Q: How can a minibinder cover exposed hydrophobic side chains while accommodating the charged ones among them? That is the problem on this mostly helical surface of a BlaI/MecI/CopY family transcriptional regulator from Lachnospiraceae.

The target is: MNRKTLSPRQLQVMEILWEAKEGMTASAIVKSSPDLQINTVQASLRSLVAKKYVQVGDIVYSGTVLSRSYIPLVSREEYLEMSCRQLSRLSGPSLVFANFIQAEKNEALLDELEEMIQQRKKELKEGE

The starting binder is: SRNLRLIIGHRFPAGAYTEIVRELKRKGAPEAEIQYNTEHAQFHKRQLRKAIRGYEAELAAAQ

Computed backbone of the complex, before any changes:
């Protein structure tokens, strides 16, 4: 299972799929972005299926033609977690996180982040 | 808060890819390699802005 960083075109397709409420045909994906062409989308989908980021869903109508729909197998959150793990060796996660905290001006966001940390600490104590 | 996790998660790659681009330019790396990493930084910045808007909408709805 190769879950490495995607090319920019593959990311663009995944972004469209992640925002959809249901599976999308290649035609619908093309309609979602003016800089995408059908051949590029189909090639990206073939690669994403092979990498197991996407699966083929139901056969649906696209206009009057039956077409395959596509569903994301890897969620936006899962891709993000994998990407952060791979990049952490380059920049050191503590430094990037510290800079985020120092730059963040939204107090409600900082309060919620603190709450998440406290909940995780509680879970670790309960596992004892 | 899904949006908070997305903010934290995208902030790191956005910064990391930006630093990679800076280093590649300093070394005189091929333009294609610079552009590839620039596009990844831009992707994470777009996702970050979207997550921030969603988080702000959550805060507004909670009032």
């Amino acid at each position: 299972m190769n879950r490495k960083t995607l090319s920019p075109r593959q990311l663009q397709v995944m972004e469209i799929l992640w925002e959809a409420k249901e599976g999308m045909t290649a035609s619908a994906i093309v309609k979602s972005s003016p800089d995408l062409q059908i051949n590029t989308v189909q090639a990206s989908l073939r690669s994403l299926v092979a990498k197991k980021y996407v699966q083929v869903g139901d056969i649906v109508y696209s206009g009057t033609v039956l077409s395959r729909s596509y569903i994301p197998l890897v969620s936006r959150e899962e891709y993000l977690e994998m990407s952060c793990r791979q990049l952490s060796r380059l920049s050191g996660p503590s430094l990037v996180f510290a800079n985020f905290i120092q730059a963040e001006k939204n107090e409600a966001l900082l309060d919620e982040l603190e709450e998440m940390i406290q909940q995780r600490k509680k879970e670790l104590k309960e596992g004892e | 808060s899904r949006n908070l996790r997305l903010i934290i998660g995208h902030r790191f790659p956005a910064g990391a890819y930006t630093e990679i681009v800076r280093e590649l330019k300093r070394k005189g790396a091929p333009e294609a390699e610079i552009q590839y990493n620039t596009e990844h930084a831009q992707f994470h910045k777009r996702q970050l802005r979207k997550a921030i808007r969603g988080y702000e909408a959550e805060l507004a709805a909670a009032q």

A: All structures and outcomes here are computed predictions, with no binding measured. Each mutant carries substitutions in the binder and is compared with the parent, the best design so far.

Q: The starting binder has no reliable placement on the target. Does G9→A/Q47→N bring stronger binding?

A: No, predicted binding about matches the parent, which stays. The placement remains uncertain.

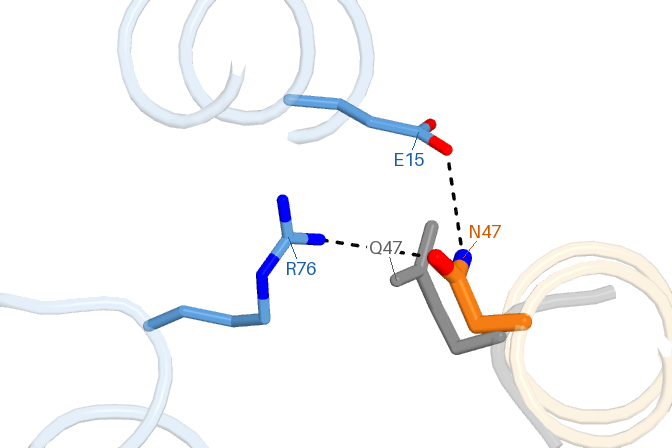
Q47→N near target E15 and R76, with the old side chain gray, the new one orange and target residues blue. These views use one predicted model apiece and draw its polar contacts as dashes; the text goes by what most predictions agree on, which may be fewer bonds.

Q: From that same unsettled start, what does G9→L/H40→V do to affinity?

A: It greatly raises predicted affinity, and this becomes the parent. L9, in the binder's first helix, rests against target E77, L80 and E81; V40, in its second, meets target P8 and L11. Added hydrophobic surface may anchor the helices, though neither substitution can be credited alone.

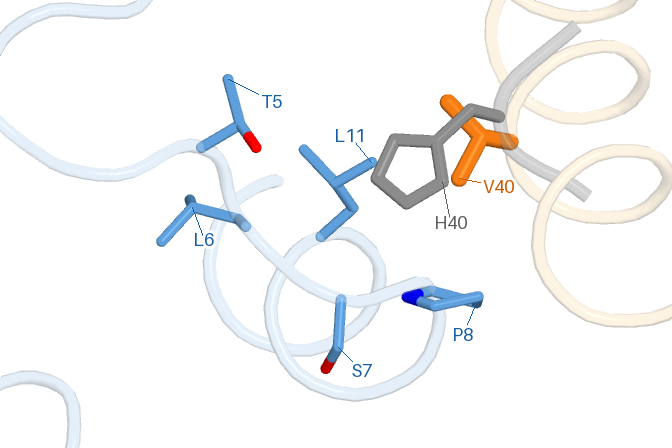
H40→V near target P8 and L11.

Q: Binder A16 touches target L87. Is A16→Q favourable?

A: No, it is predicted to be unfavourable. Glutamine keeps that contact and hydrogen-bonds to target S91, but binder K50 loses its salt bridge to target E15. The longer side chain may shift the binder.

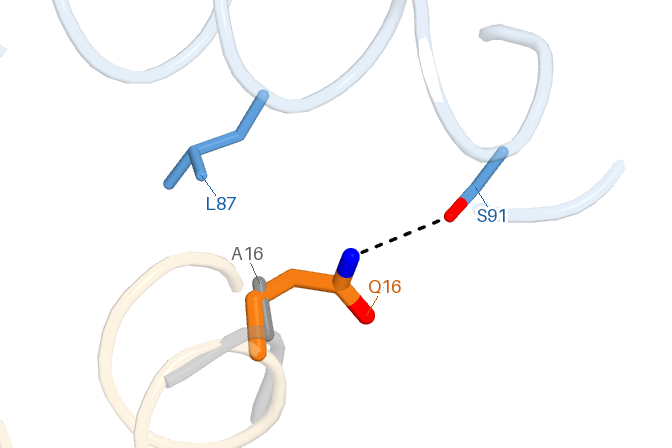
A16→Q near target L87 and S91.

Q: Binder L4 lies against target L109, E112 and L113. Is L4→R likely to hurt?

A: Yes, predicted binding falls sharply. Arginine pairs with target E112 and bonds to the A108 backbone, but leaves L113, while binder S1 and Y55 lose hydrogen bonds. The new polar contacts may merely displace existing ones.

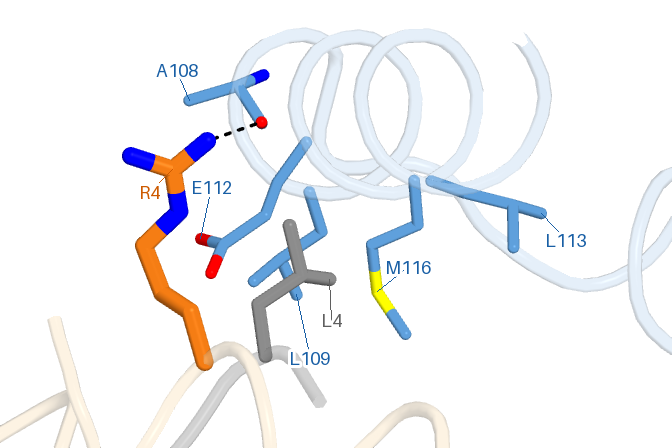
L4→R near target A108, L109, E112 and L113.

Q: Binder R2 pairs with target E77 near the like-charged R76, and binder K50 with target E15 and E19. Is R2→L/K50→T worth pursuing?

A: No, it is predicted to bind far worse, with no dependable placement. Those salt bridges may help orient the helices, but their separate roles are unresolved.

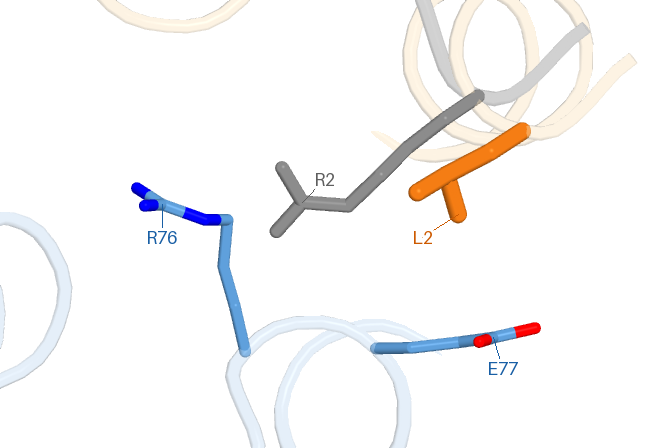
R2→L near target R76 and E77.

Q: Binder R11 touches target F100 and pairs with E104. Does R11→H strengthen binding?

A: No, modelled binding weakens. Histidine keeps the target F100 contact but loses the salt bridge, probably because it is shorter and mostly uncharged. Binder L6 and I8 also lose packing.

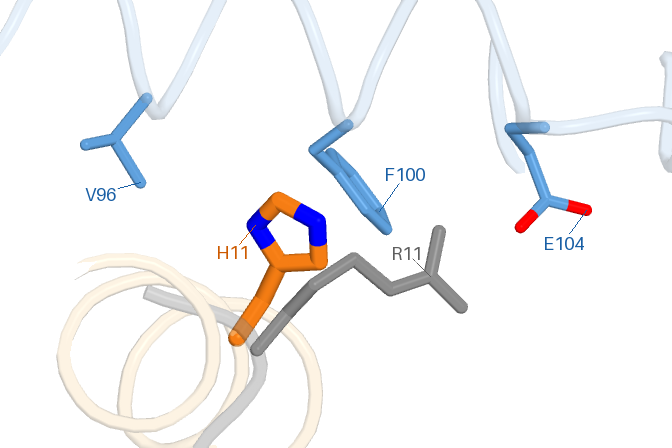
R11→H near target F100 and E104.

Q: Binder L9 meets target E77, L80 and E81, and binder R11 meets target F100 and E104. What does L9→H/R11→K do to affinity?

A: It greatly reduces predicted affinity, and the placement becomes uncertain. Lysine preserves the charge, so losing leucine's hydrophobic packing is a plausible cause, though neither substitution is isolated.

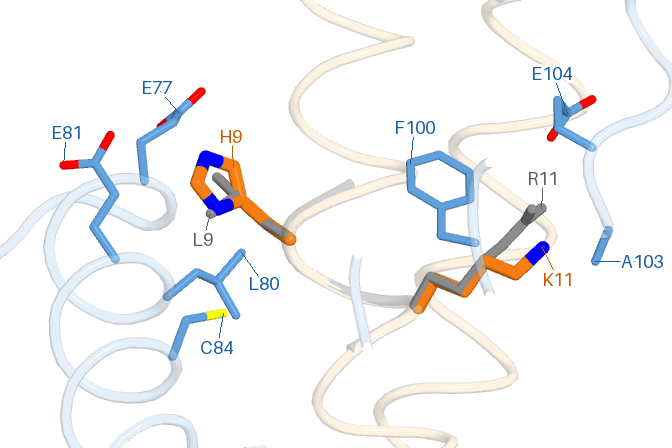
L9→H/R11→K, laid onto the parent's pose, near target L80, E81, F100 and E104.

Q: Binder V40 contacts target P8 and L11. Is V40→L favourable?

A: Yes, the prediction is favourable, and this becomes the parent. Leucine touches only target P8. It may fit the proline ring better, but the contacts alone do not explain the gain.

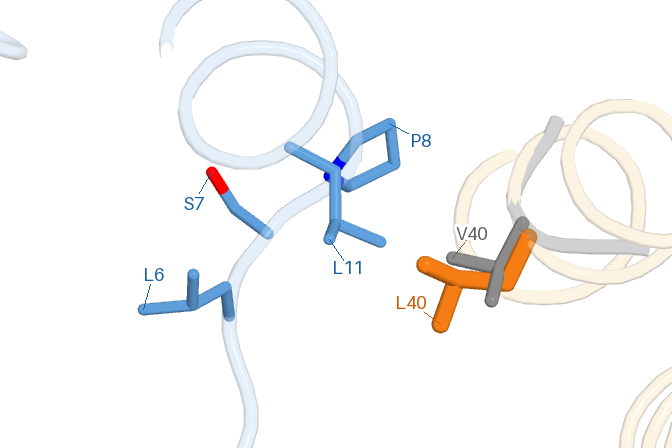
V40→L near target P8 and L11.

Q: In this parent, binder L4 still meets target L109, E112 and L113. Is L4→R likely to hurt here?

A: No, the predicted interaction stays about the same, and leucine is retained. Arginine again trades target L113 for bonds to E112 and the A108 backbone. Its cost seems to depend on the parent, for reasons the contacts leave unclear.

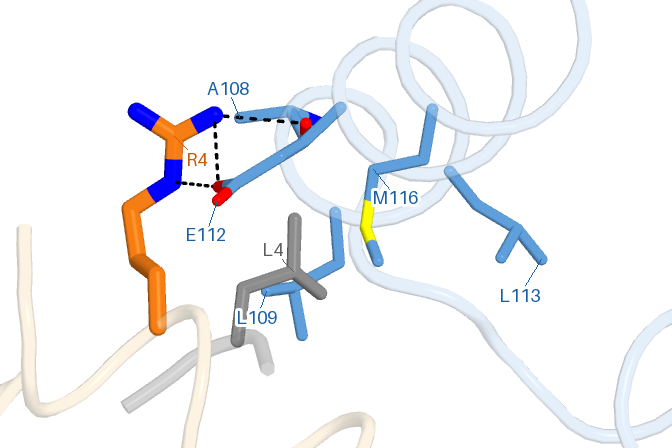
L4→R near target A108, L109, E112 and L113.

Q: Binder P13 sits against target C84 and L87. Is P13→L worth pursuing?

A: Yes, it is predicted to bind better and is carried forward. Leucine covers target L80, S83 and C84, although binder E39 loses a salt bridge to target R9. Replacing proline may both steady the first helix and extend its hydrophobic face.

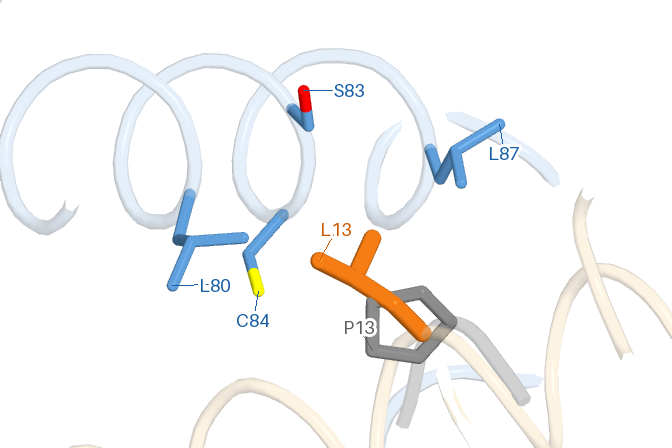
P13→L near target L80, S83, C84 and L87.

Q: Binder L4 now reaches target M116 as well as L109, E112 and L113. Does L4→R bring stronger binding?

A: No, predicted binding roughly matches the parent, which stays. Arginine's bonds to target E112 and A108 may offset the packing lost at L113 and M116.

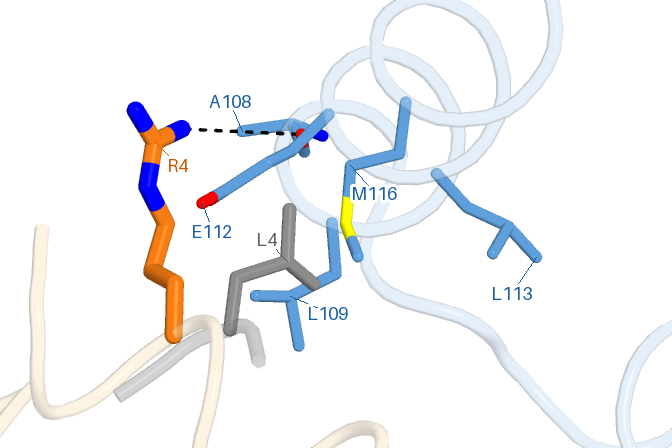
L4→R near target A108, E112, L113 and M116.

Q: Binder H10 touches target L80, while binder G54 has no consistent partner. What does H10→N/G54→R do to affinity?

A: It raises predicted affinity, giving a new parent. Binder N10 still touches target L80, and binder R54 pairs with target E19 despite the nearby R76. Binder Q47 gains hydrogen bonds to target E15 and R76. This polar network may explain the gain, but the substitutions cannot be judged separately.

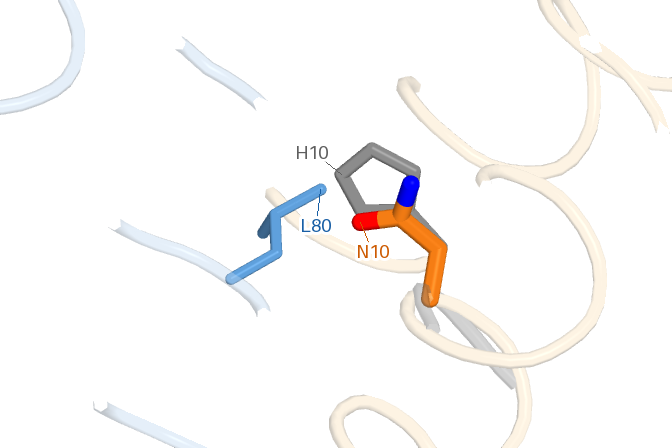
H10→N near target L80.

Q: Binder H44 grazes target L80, and binder Q47 bonds to target E15 and R76. Is H44→L/Q47→Y favourable?

A: No, it is strongly unfavourable in the prediction. Leucine only brushes target L11. Tyrosine lies against target E15 and R76 but hydrogen-bonds only to R76, and binder K50 loses its pairing with target E19. Either the disturbed network or the loss of histidine could be responsible.

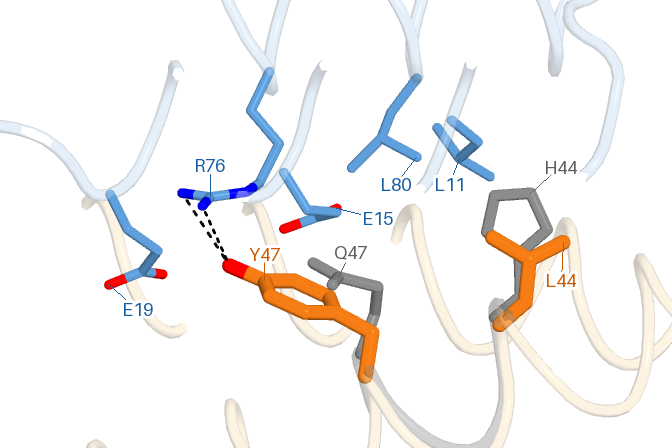
H44→L/Q47→Y near target L11, E15, R76 and L80.

Q: Binder I7 rests on target F100 and L109. Is I7→R likely to hurt?

A: No, the modelled interaction is about unchanged, and the parent stays. Arginine keeps target L109 but leaves F100; its long hydrocarbon stem may partly stand in for isoleucine.

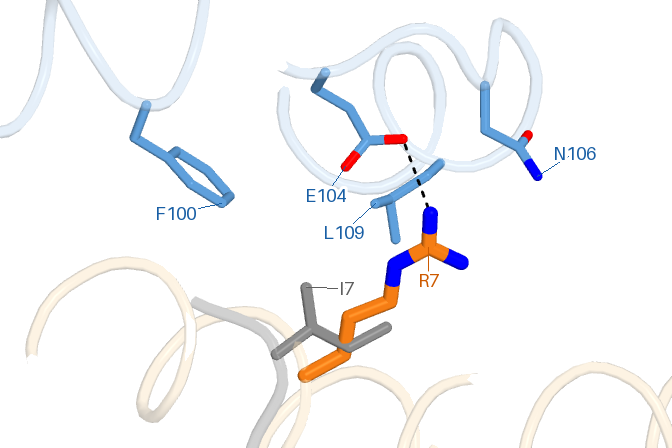
I7→R near target F100 and L109.

Q: Binder Y55 touches target L109 and hydrogen-bonds to E112. Is Y55→E worth pursuing?

A: Not for binding, which is predicted to be similar, so tyrosine stays. Glutamate finds no lasting partner, but binder R5 gains contacts with target E112 and M116, perhaps compensating.

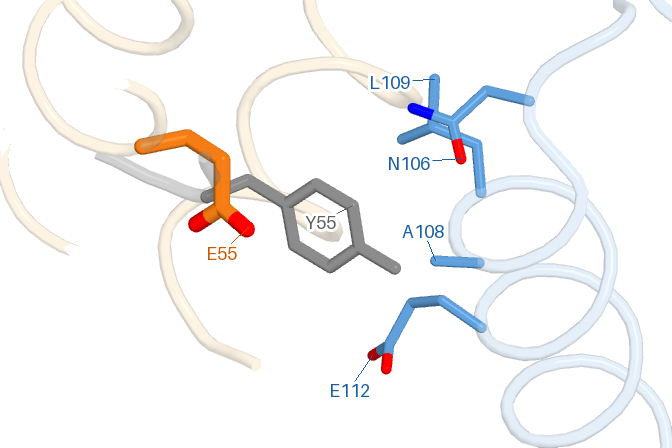
Y55→E near target L109 and E112.

Q: Binder L40 sits on target P8. Does L40→Y strengthen binding?

A: No, predicted binding weakens. Tyrosine touches target P8 and L11 and bonds to the L6 backbone, but binder Y36 and F43 lose contact with target S7 and E15, respectively. The bulky ring may displace its neighbours.

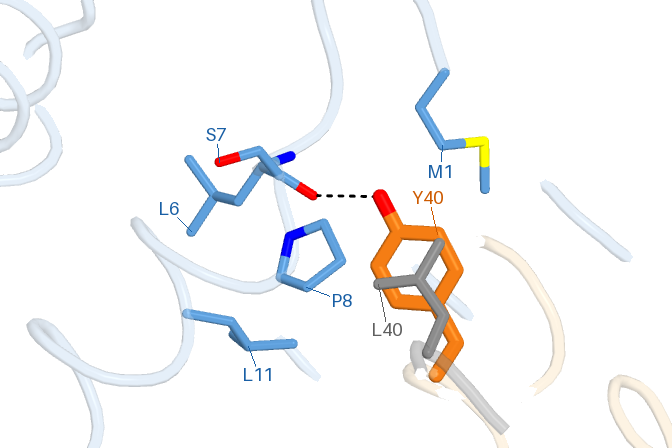
L40→Y near target L6, P8 and L11.

Q: With binder L40 on target P8 and binder H44 just reaching target L80, what does L40→M/H44→L do to affinity?

A: It greatly reduces predicted affinity. Methionine meets target P8 and L11, and leucine hardly engages L80. Binder F43 and Q47 lose interactions with target E15, and binder N10 with target L80. Both mutants containing H44→L fare badly, which casts suspicion on it without isolating it.

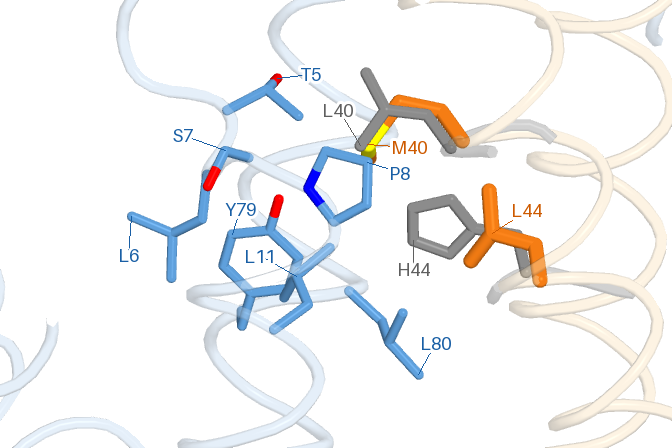
L40→M/H44→L near target P8, L11 and L80.

Q: Which design comes out best?

A: The one carrying G9→L/H10→N/P13→L/H40→L/G54→R, which has a confidently modelled interface and is predicted to bind far better than the start.

Its sequence is: SRNLRLIILNRFLAGAYTEIVRELKRKGAPEAEIQYNTELAQFHKRQLRKAIRRYEAELAAAQ

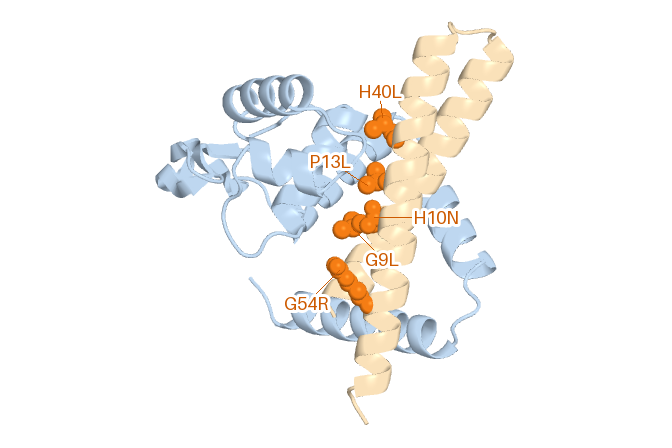
The final complex, with the target pale blue, the binder pale orange and side chains that differ from the start as orange spheres.

Q: What does this target want from a binder?

A: The predictions favour a hydrophobic centre: leucines at binder positions 9 and 13 against target L80 and C84, small alanine at 16 beside target L87, and leucine rather than valine or tyrosine at 40 on target P8. Around it they favour complementary charges, with binder R2 facing target E77, binder R11 facing target E104, and binder K50 and R54, supported by Q47, facing target E15 and E19. Several of these preferences rest on paired substitutions.

Binder positions 7 and 55 tolerate the charged residues tried, while arginine at 4 is neutral at best. The predictions argue against glutamine at 16, histidine at 11, stripping the charges from 2 and 50 together and, less certainly, histidine at 9 or leucine at 44.